Mutating an antibody Fv against the small subunit of exodeoxyribonuclease 7

A lone tyrosine stood out at this site, its ring set in a mostly helical patch crowded with charged and polar side chains. The target was the small subunit of exodeoxyribonuclease 7 from Bifidobacteriaceae. All structures here were predicted, and every verdict on binding was computed from them rather than measured.

Target sequence: MSTNTTDNGETVTMKGMTEEDKARVDAMSYEDARDQLAKIVKQLEHGGMSLEDSLRYWQIGEALADRAQALLSEVRSQLDAARDKQQAGAEHAGTQR

Starting Fv: VH: QVQLVQSGAEVKKPGSSVKVSCKASGGSINMGGVSWVRQAPGQGLEWMGWIVPLLGTTNYAQKFQGRVIITADESSNTAYMELNSLKSEDTAVYYCAKPGGGSGYFFPGVSLSGLYIWGQGTMVTVSS VL: DIVLTQTPLSLPVSLGDQASISCRSSQSLLDDFGNNKLHWYLQKPGQSPKLLIYKASNRASGVPDRFSGSGSGTDFTLKISRVEAEDLGVYFCSQDDVFPGYTFGAGTKLELK

This is the structural model for those sequences.
């Protein structure tokens, strides 16, 4: 059980995304993370949740967004590497940019 | 794969309530949500609502709003559907159903869309 | 709410016939990711429904390739290339979303002439 202290010195039991929630997110493909994020957002926009439920949903949504971004960043890194090889090949062949 | 086993048939009087259970085995009730669908004799399928057991969040079909309560209990790995103020028109087979797979989705996902896993159904008869 | 309209409601066939069942949605079922959230189920007498096709065109595990789904947006079709006895029963289309939730078409009974 994790705890945080409020401004008035009270200890608050932290509620939110569990380790199991994180493991679920970390196993998702980009398409699944994007889909689940869209559904989380729809639920948050609908409302009707307790404050505790809203916090957990929000944290899951942030984790899904981070997962999707991480997967996109890996693709961009691979594309940048391919571009660098093409530039090196062009310079070797006497082509100047 | 998850299997869903429902409680037995019930005979009820008008005005009373019924609570049907749906126990999961071979996986967690928490995965992917649980829907409840009913079918009156000789009629089609009618969605009643769903729960996301991990978060306890429910969504009910407008027709049942105010009469249906869907809950889940992680410790018993069981979802429940309670229907109040029963009428003869509520005579039906009640099914619980889930999306398939062992994946840890919060909602039914694009790769697990559709209700793969159905309970055996529970006949509820409402008669005076 | 989304309304799904199935036609025909009854489809008498002979074994070996081709069969075609239509499902029309009152709203587009195409999501922002290009998926059509439309599914097909078969319910045989005395049994629970069984998923046949998900996302308009994908066969569920164990479903024979004589079943195919097609369509996009508002108009969808389930086809059976050669009807077998085990295919008889009631076919339902359905849609799913977090909101407004799930709906089902009224069903199409596939039965022998």

Numbering runs sequentially along each chain. Antibody residues carry VH or VL, and the rest belong to the target.

In the starting model, that tyrosine, Y57, met VH L55 and VH T57 of CDR-H2. CDR-H3 stretched from D21 to Q43, while the VL loops reached R34 through H46. Each step was compared with the template, meaning the best design so far.

Step 1 was VH F106Y, in CDR-H3, and on this prediction it made binding weaker. The phenylalanine had packed against D21, R24, V25, M28 and I60, with a backbone hydrogen bond to Q36. Tyrosine adds only a hydroxyl, but this variant could not be placed reliably, so its contacts offered no explanation.

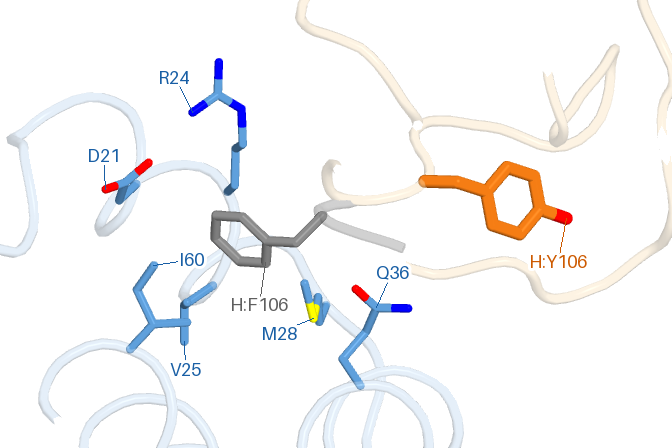
VH F106Y, overlaid on the template's pose, near target D21, R24, V25, M28, Q36 and I60, with the old side chain gray, the new one orange and the target blue. The close-ups each come from a single predicted structure, whose polar contacts are dashed; the text follows the consensus of the predictions, so the two can differ.

In step 2, the VH Y105F variant showed reduced predicted binding. This CDR-H3 tyrosine had rested on M28 and D32 and hydrogen bonded to D32. Phenylalanine keeps the ring but has no hydroxyl to offer a carboxylate, which may be why no dependable pose emerged.

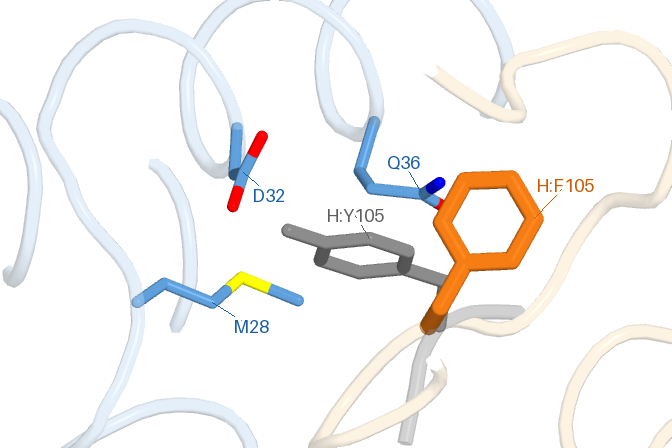
VH Y105F with target M28, D32 and Q36.

Step 3 put VH Y105V against the target: probable impairment, as modelled. Valine removes the hydroxyl and the ring that lay against M28, and the pose was again uncertain. Hydrophobicity alone seemed insufficient here.

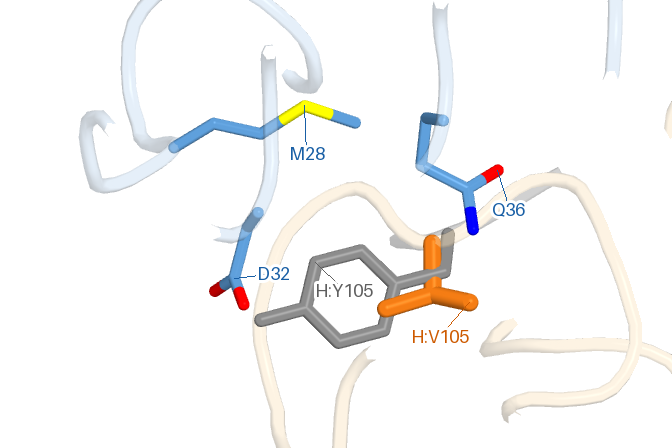
VH Y105V with target M28, D32 and Q36.

Step 4 combined VH G109R with VL F99W, and the model estimated that the pair boosted binding. The CDR-H3 glycine had only grazed D35, Q36 and K39, whereas arginine formed a salt bridge with D32. In CDR-L3, VL F99 had packed on K42, Q43 and H46, and the tryptophan settled on H46 alone. The VH S103 backbone gained a hydrogen bond to R24, while that of VH V110 lost its bond to D35. A positive charge suits this acidic stretch, but the credit could not be divided. Both mutations entered the template.

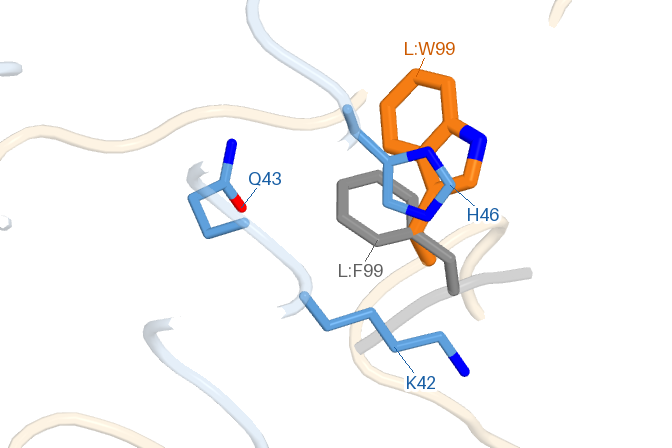
VL F99W with target K42, Q43 and H46.

Following step 5, VH S103K plus VH F107H, the target was expected to be bound far worse than by the template. Both sit in CDR-H3. VH S103 had made the backbone bond to R24, and VH F107 had packed on K39 and I40 while its backbone bonded to Q36. The variant had no trustworthy pose. Lysine near R24 could be repelled, and histidine is a smaller, more polar partner for I40, so either might have been responsible.

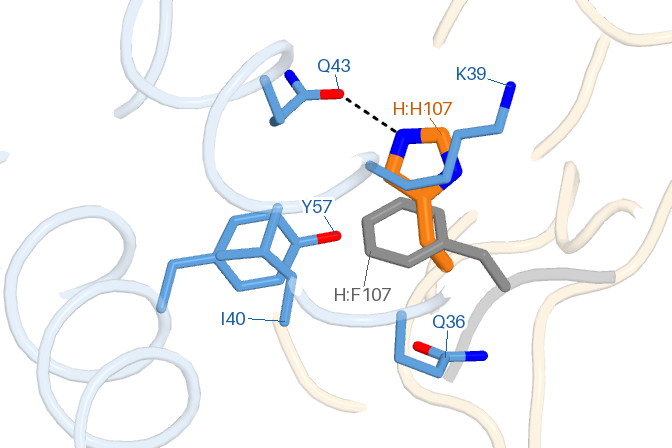
VH F107H with target Q36, K39, I40, Q43 and Y57.

Step 6, VH L55F, made binding much weaker on this prediction. The leucine had packed against Y57 and hydrogen bonded to it through the backbone. A second ring might seem a natural partner for tyrosine, but the model could not settle on a pose. Perhaps the larger, stiffer side chain did not fit.

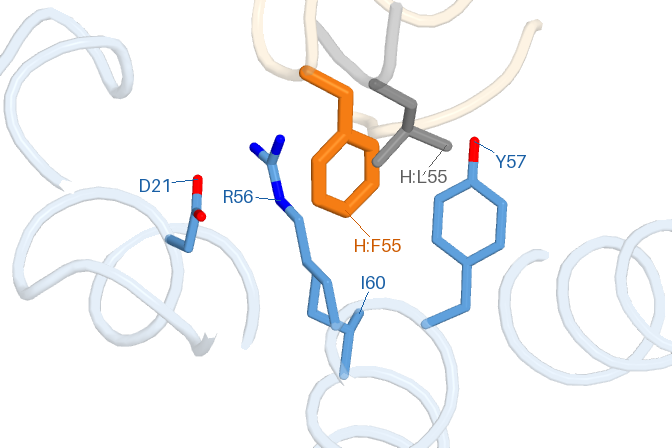
VH L55F with target D21, R56, Y57 and I60.

The VH L55R variant of step 7 showed sharply reduced predicted binding, and its placement was also unclear. Arginine put a long, charged side chain where leucine had lain against Y57, with R56 close by. Together, the two replacements suggested a preference for a compact aliphatic residue.

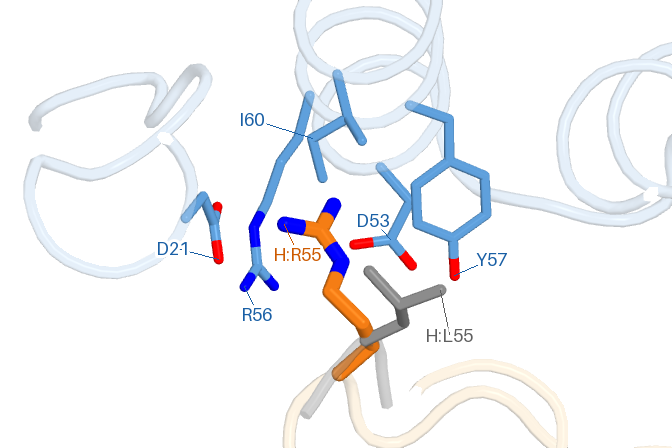
VH L55R, overlaid on the template's pose, with target D21, D53, R56, Y57 and I60.

Step 8 tried VH F106Y on the current template: probable improvement, by the computation. Tyrosine gained a hydrogen bond to D21, kept the packing on D21, R24, M28 and I60, and preserved the backbone bond to Q36. The V25 contact and the bond from VH S103 to R24 dropped away. A hydroxyl plausibly suits a pocket with an aspartate at its edge, yet the same mutation had lost in step 1. Its value apparently depended on VH R109, VL W99 or both being present. It was carried forward.

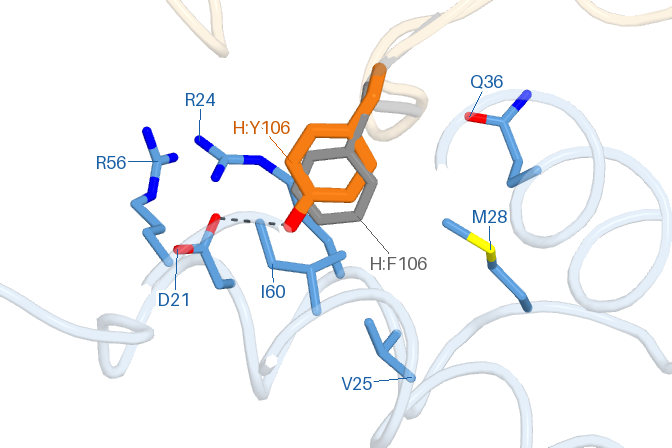
VH F106Y with target D21, R24, V25, M28, Q36, R56 and I60.

Step 9 paired VH Y105Q with VL W99L, which the model estimated to diminish binding greatly. VH Y105 had been packing on M28, D32 and Q36 and bonding to D32, while VL W99 leaned on H46. Glutamine can hydrogen bond and leucine is hydrophobic, but neither offers a flat aromatic face. With no reliable pose, the blame could not be assigned.

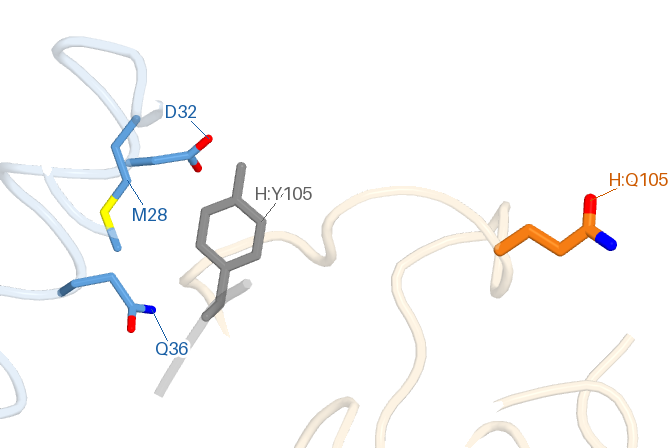
VH Y105Q, overlaid on the template's pose, with target M28, D32 and Q36.

After step 10, VH G56I, the target was predicted to be bound less well than by the template. Old and new residues alike only brushed Y57, so the contacts did not explain the loss. Possibly this part of CDR-H2 needed glycine's backbone freedom.

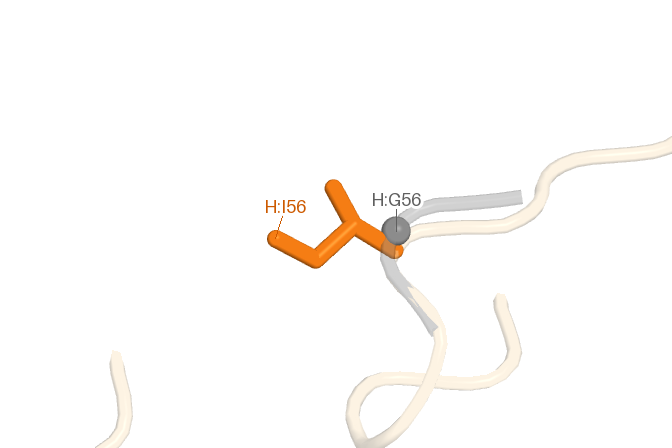
VH G56I, with no target residue close enough to be drawn.

Step 11 was VL F33N, in CDR-L1, and on this prediction binding became far weaker. The phenylalanine had lain across R34 and D35, and with asparagine the pose was no longer dependable. Charged side chains also have nonpolar carbons to pack against, which a broad ring probably covered better than a small amide could.

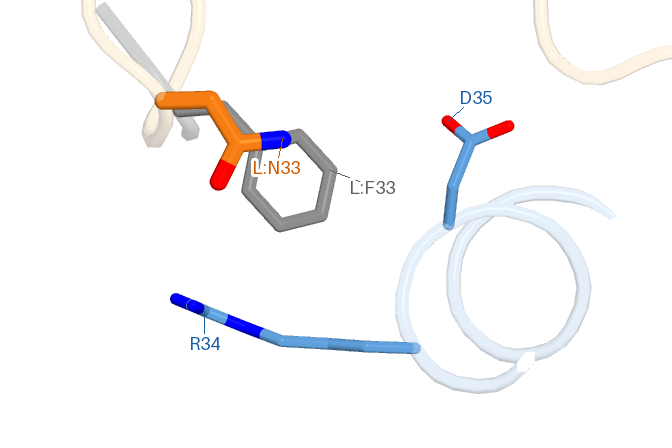
VL F33N, overlaid on the template's pose, with target R34 and D35.

In step 12, the VH M31D variant showed improved predicted binding. Neither residue at this CDR-H1 position held a steady contact with the target, although the VH V110 backbone regained its hydrogen bond to D35. Any benefit was presumably indirect, perhaps through loop shape or charge. The mutation joined the template.

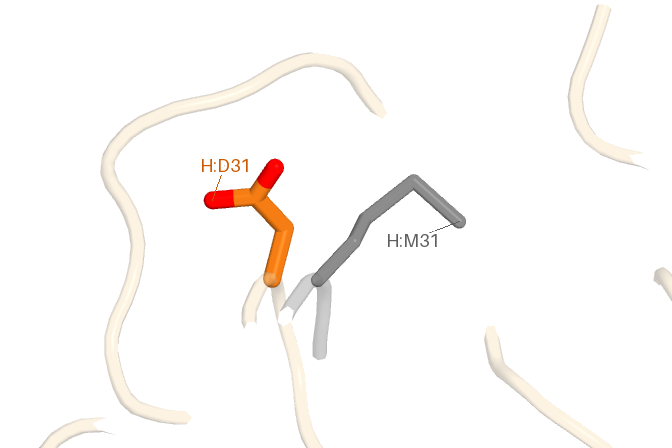
VH M31D, with no target residue close enough to be drawn.

Step 13 tested VH R109E: probable severe impairment, according to the model. The salt bridge with D32 vanished, and glutamate found no lasting partner. The backbone bonds from VH L55 to Y57 and from VH V110 to D35 went too, and VL D31 ended up near the like-charged D35. An acid facing D32 and D35 was likely repelled, unsettling the wider interface.

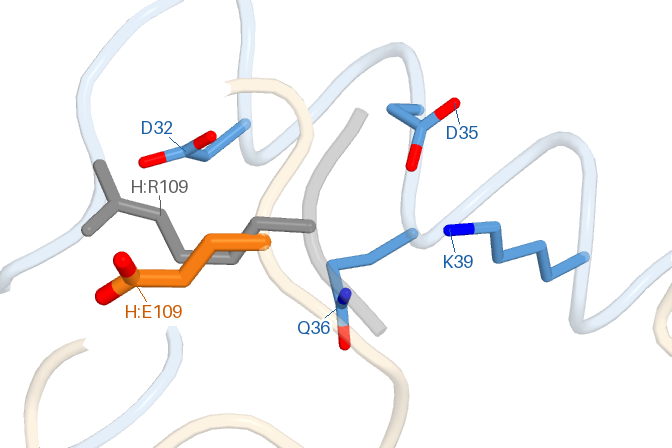
VH R109E with target D32, D35, Q36 and K39.

For step 14, the model estimated that VH F107L diminished binding substantially. Leucine kept the backbone bond to Q36 and still packed on K39 and I40, but it lost the ring's packing against Q36. In CDR-H2, VH L55 lost its bond to Y57 and VH T57 picked up contact with D53. The smaller side chain may have underfilled the space and let the Fv shift.

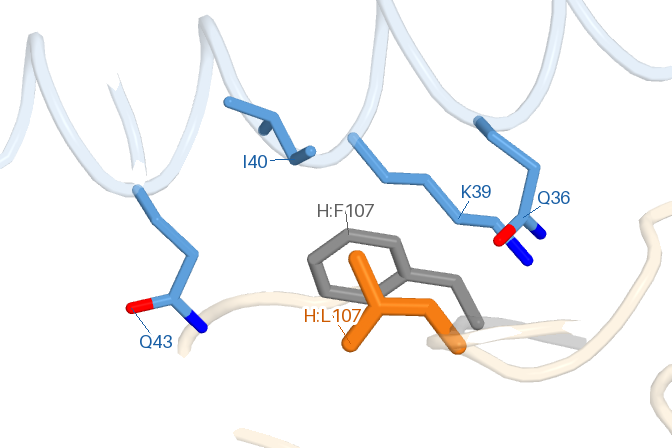
VH F107L with target Q36, K39, I40 and Q43.

Following step 15, VL V98L, the target was expected to be bound better than by the template. This CDR-L3 valine had touched K39 and Q43, whereas leucine packed only on K39, and neighboring VL D97 lost its salt bridge with K42. Those changes did not account for a gain, though leucine may have fitted the lysine's hydrocarbon stem better. It was kept.

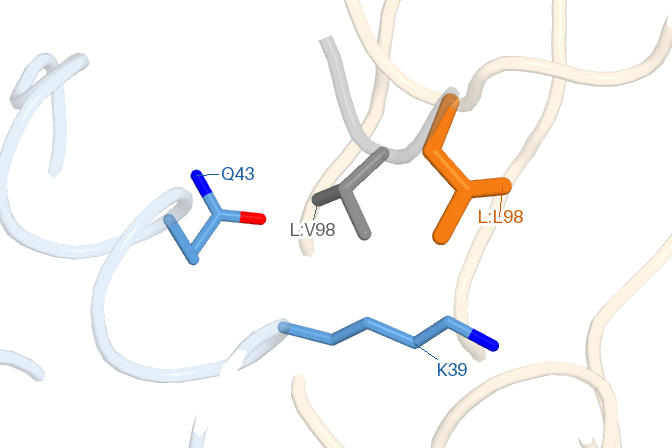
VL V98L with target K39 and Q43.

Step 16, VH Y106I, made binding much weaker on this prediction and left the pose unresolved. Isoleucine has no hydroxyl for D21, and its short, branched shape probably could not span R24, M28 and I60 as either aromatic residue had.

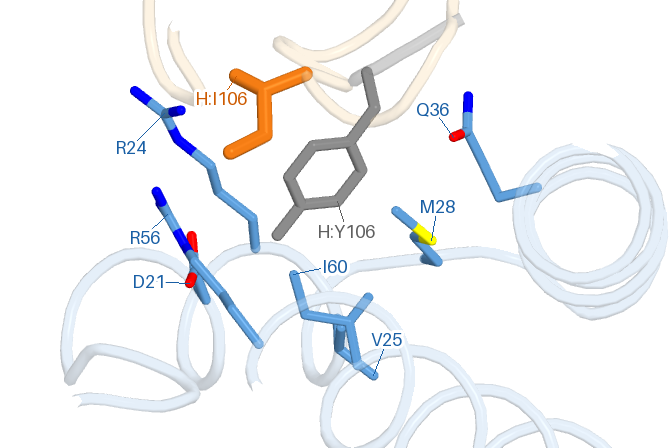
VH Y106I with target D21, R24, V25, M28, Q36, R56 and I60.

The VH Y106K variant of step 17 showed greatly reduced predicted binding, again without a credible pose. Lysine could in principle pair with D21, but it gave up the ring's packing and brought a positive charge toward R24. The position seemed to need an aromatic ring above all.

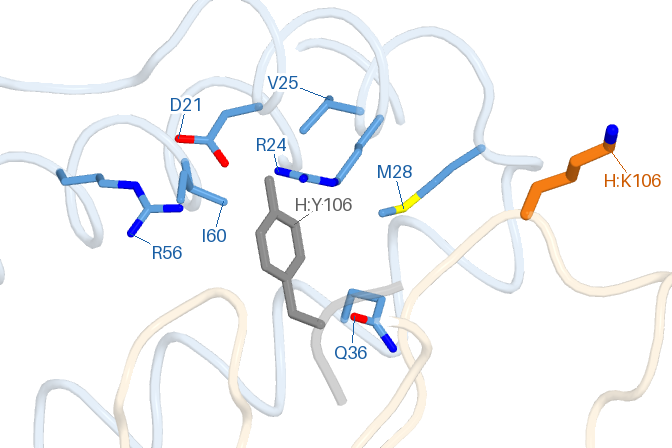
VH Y106K, overlaid on the template's pose, with target D21, R24, V25, M28, Q36, R56 and I60.

Step 18 brought VH L54E and VH S111H together: probable major impairment, as computed. In CDR-H2, glutamate made salt bridges with R24 and R56, replacing leucine's packing on R24 and its backbone bond to R56. In CDR-H3, histidine barely reached D32, like the serine before it, and VH V110 lost its bond to D35. Exposed salt bridges may not have repaid the lost packing, but neither mutation was tested alone.

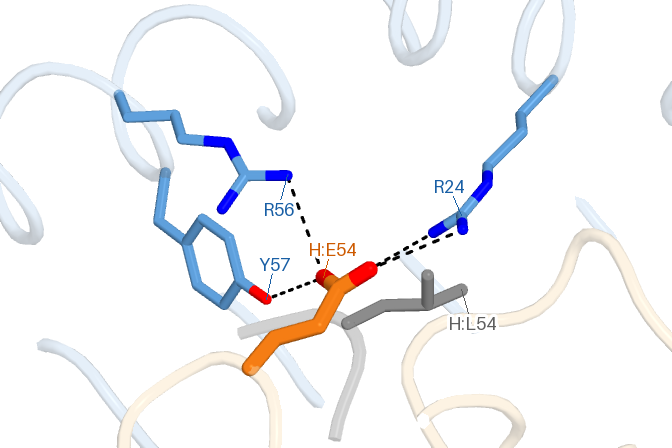
VH L54E with target R24, R56 and Y57.

The best design was therefore the template from step 15, carrying VH M31D, F106Y and G109R with VL V98L and F99W. Its interface was modelled with confidence, and its predicted binding was far better than the starting Fv's.

Final Fv: VH: QVQLVQSGAEVKKPGSSVKVSCKASGGSINDGGVSWVRQAPGQGLEWMGWIVPLLGTTNYAQKFQGRVIITADESSNTAYMELNSLKSEDTAVYYCAKPGGGSGYYFPRVSLSGLYIWGQGTMVTVSS VL: DIVLTQTPLSLPVSLGDQASISCRSSQSLLDDFGNNKLHWYLQKPGQSPKLLIYKASNRASGVPDRFSGSGSGTDFTLKISRVEAEDLGVYFCSQDDLWPGYTFGAGTKLELK

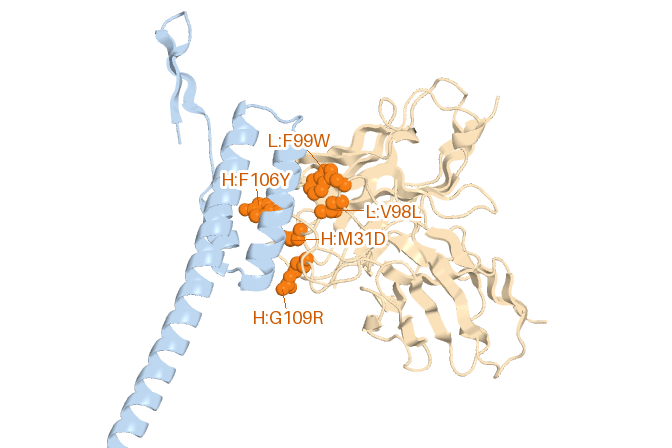
The final complex, with the target pale blue, the Fv pale orange and the side chains that differ from the start as orange spheres.

The predictions favored an aromatic core in CDR-H3. That meant tyrosine at VH 105 to cover M28 and bond to D32, a ring at VH 106 between R24, M28 and I60, and phenylalanine at VH 107 against Q36, K39 and I40. Tyrosine at VH 106 also reached D21, but was preferred only once VH R109 and VL W99 were in place. Arginine at VH 109 complemented D32.

Around that core, the models favored leucine at VH 55 against Y57, glycine at VH 56, phenylalanine at VL 33 over R34 and D35, and leucine at VL 98 on K39. Aspartate at VH 31 helped without a steady contact. Leucine at VH 54 and tryptophan at VL 99 belonged to the best design too, though neither position was varied alone.

The changes to avoid, on these predictions, were replacing the interface rings with aliphatic or small polar side chains, pointing an acid at D32 and D35, and putting bulk or positive charge at VH 55. Charged as this surface was, it mostly favored close packing backed by well-placed polar bonds.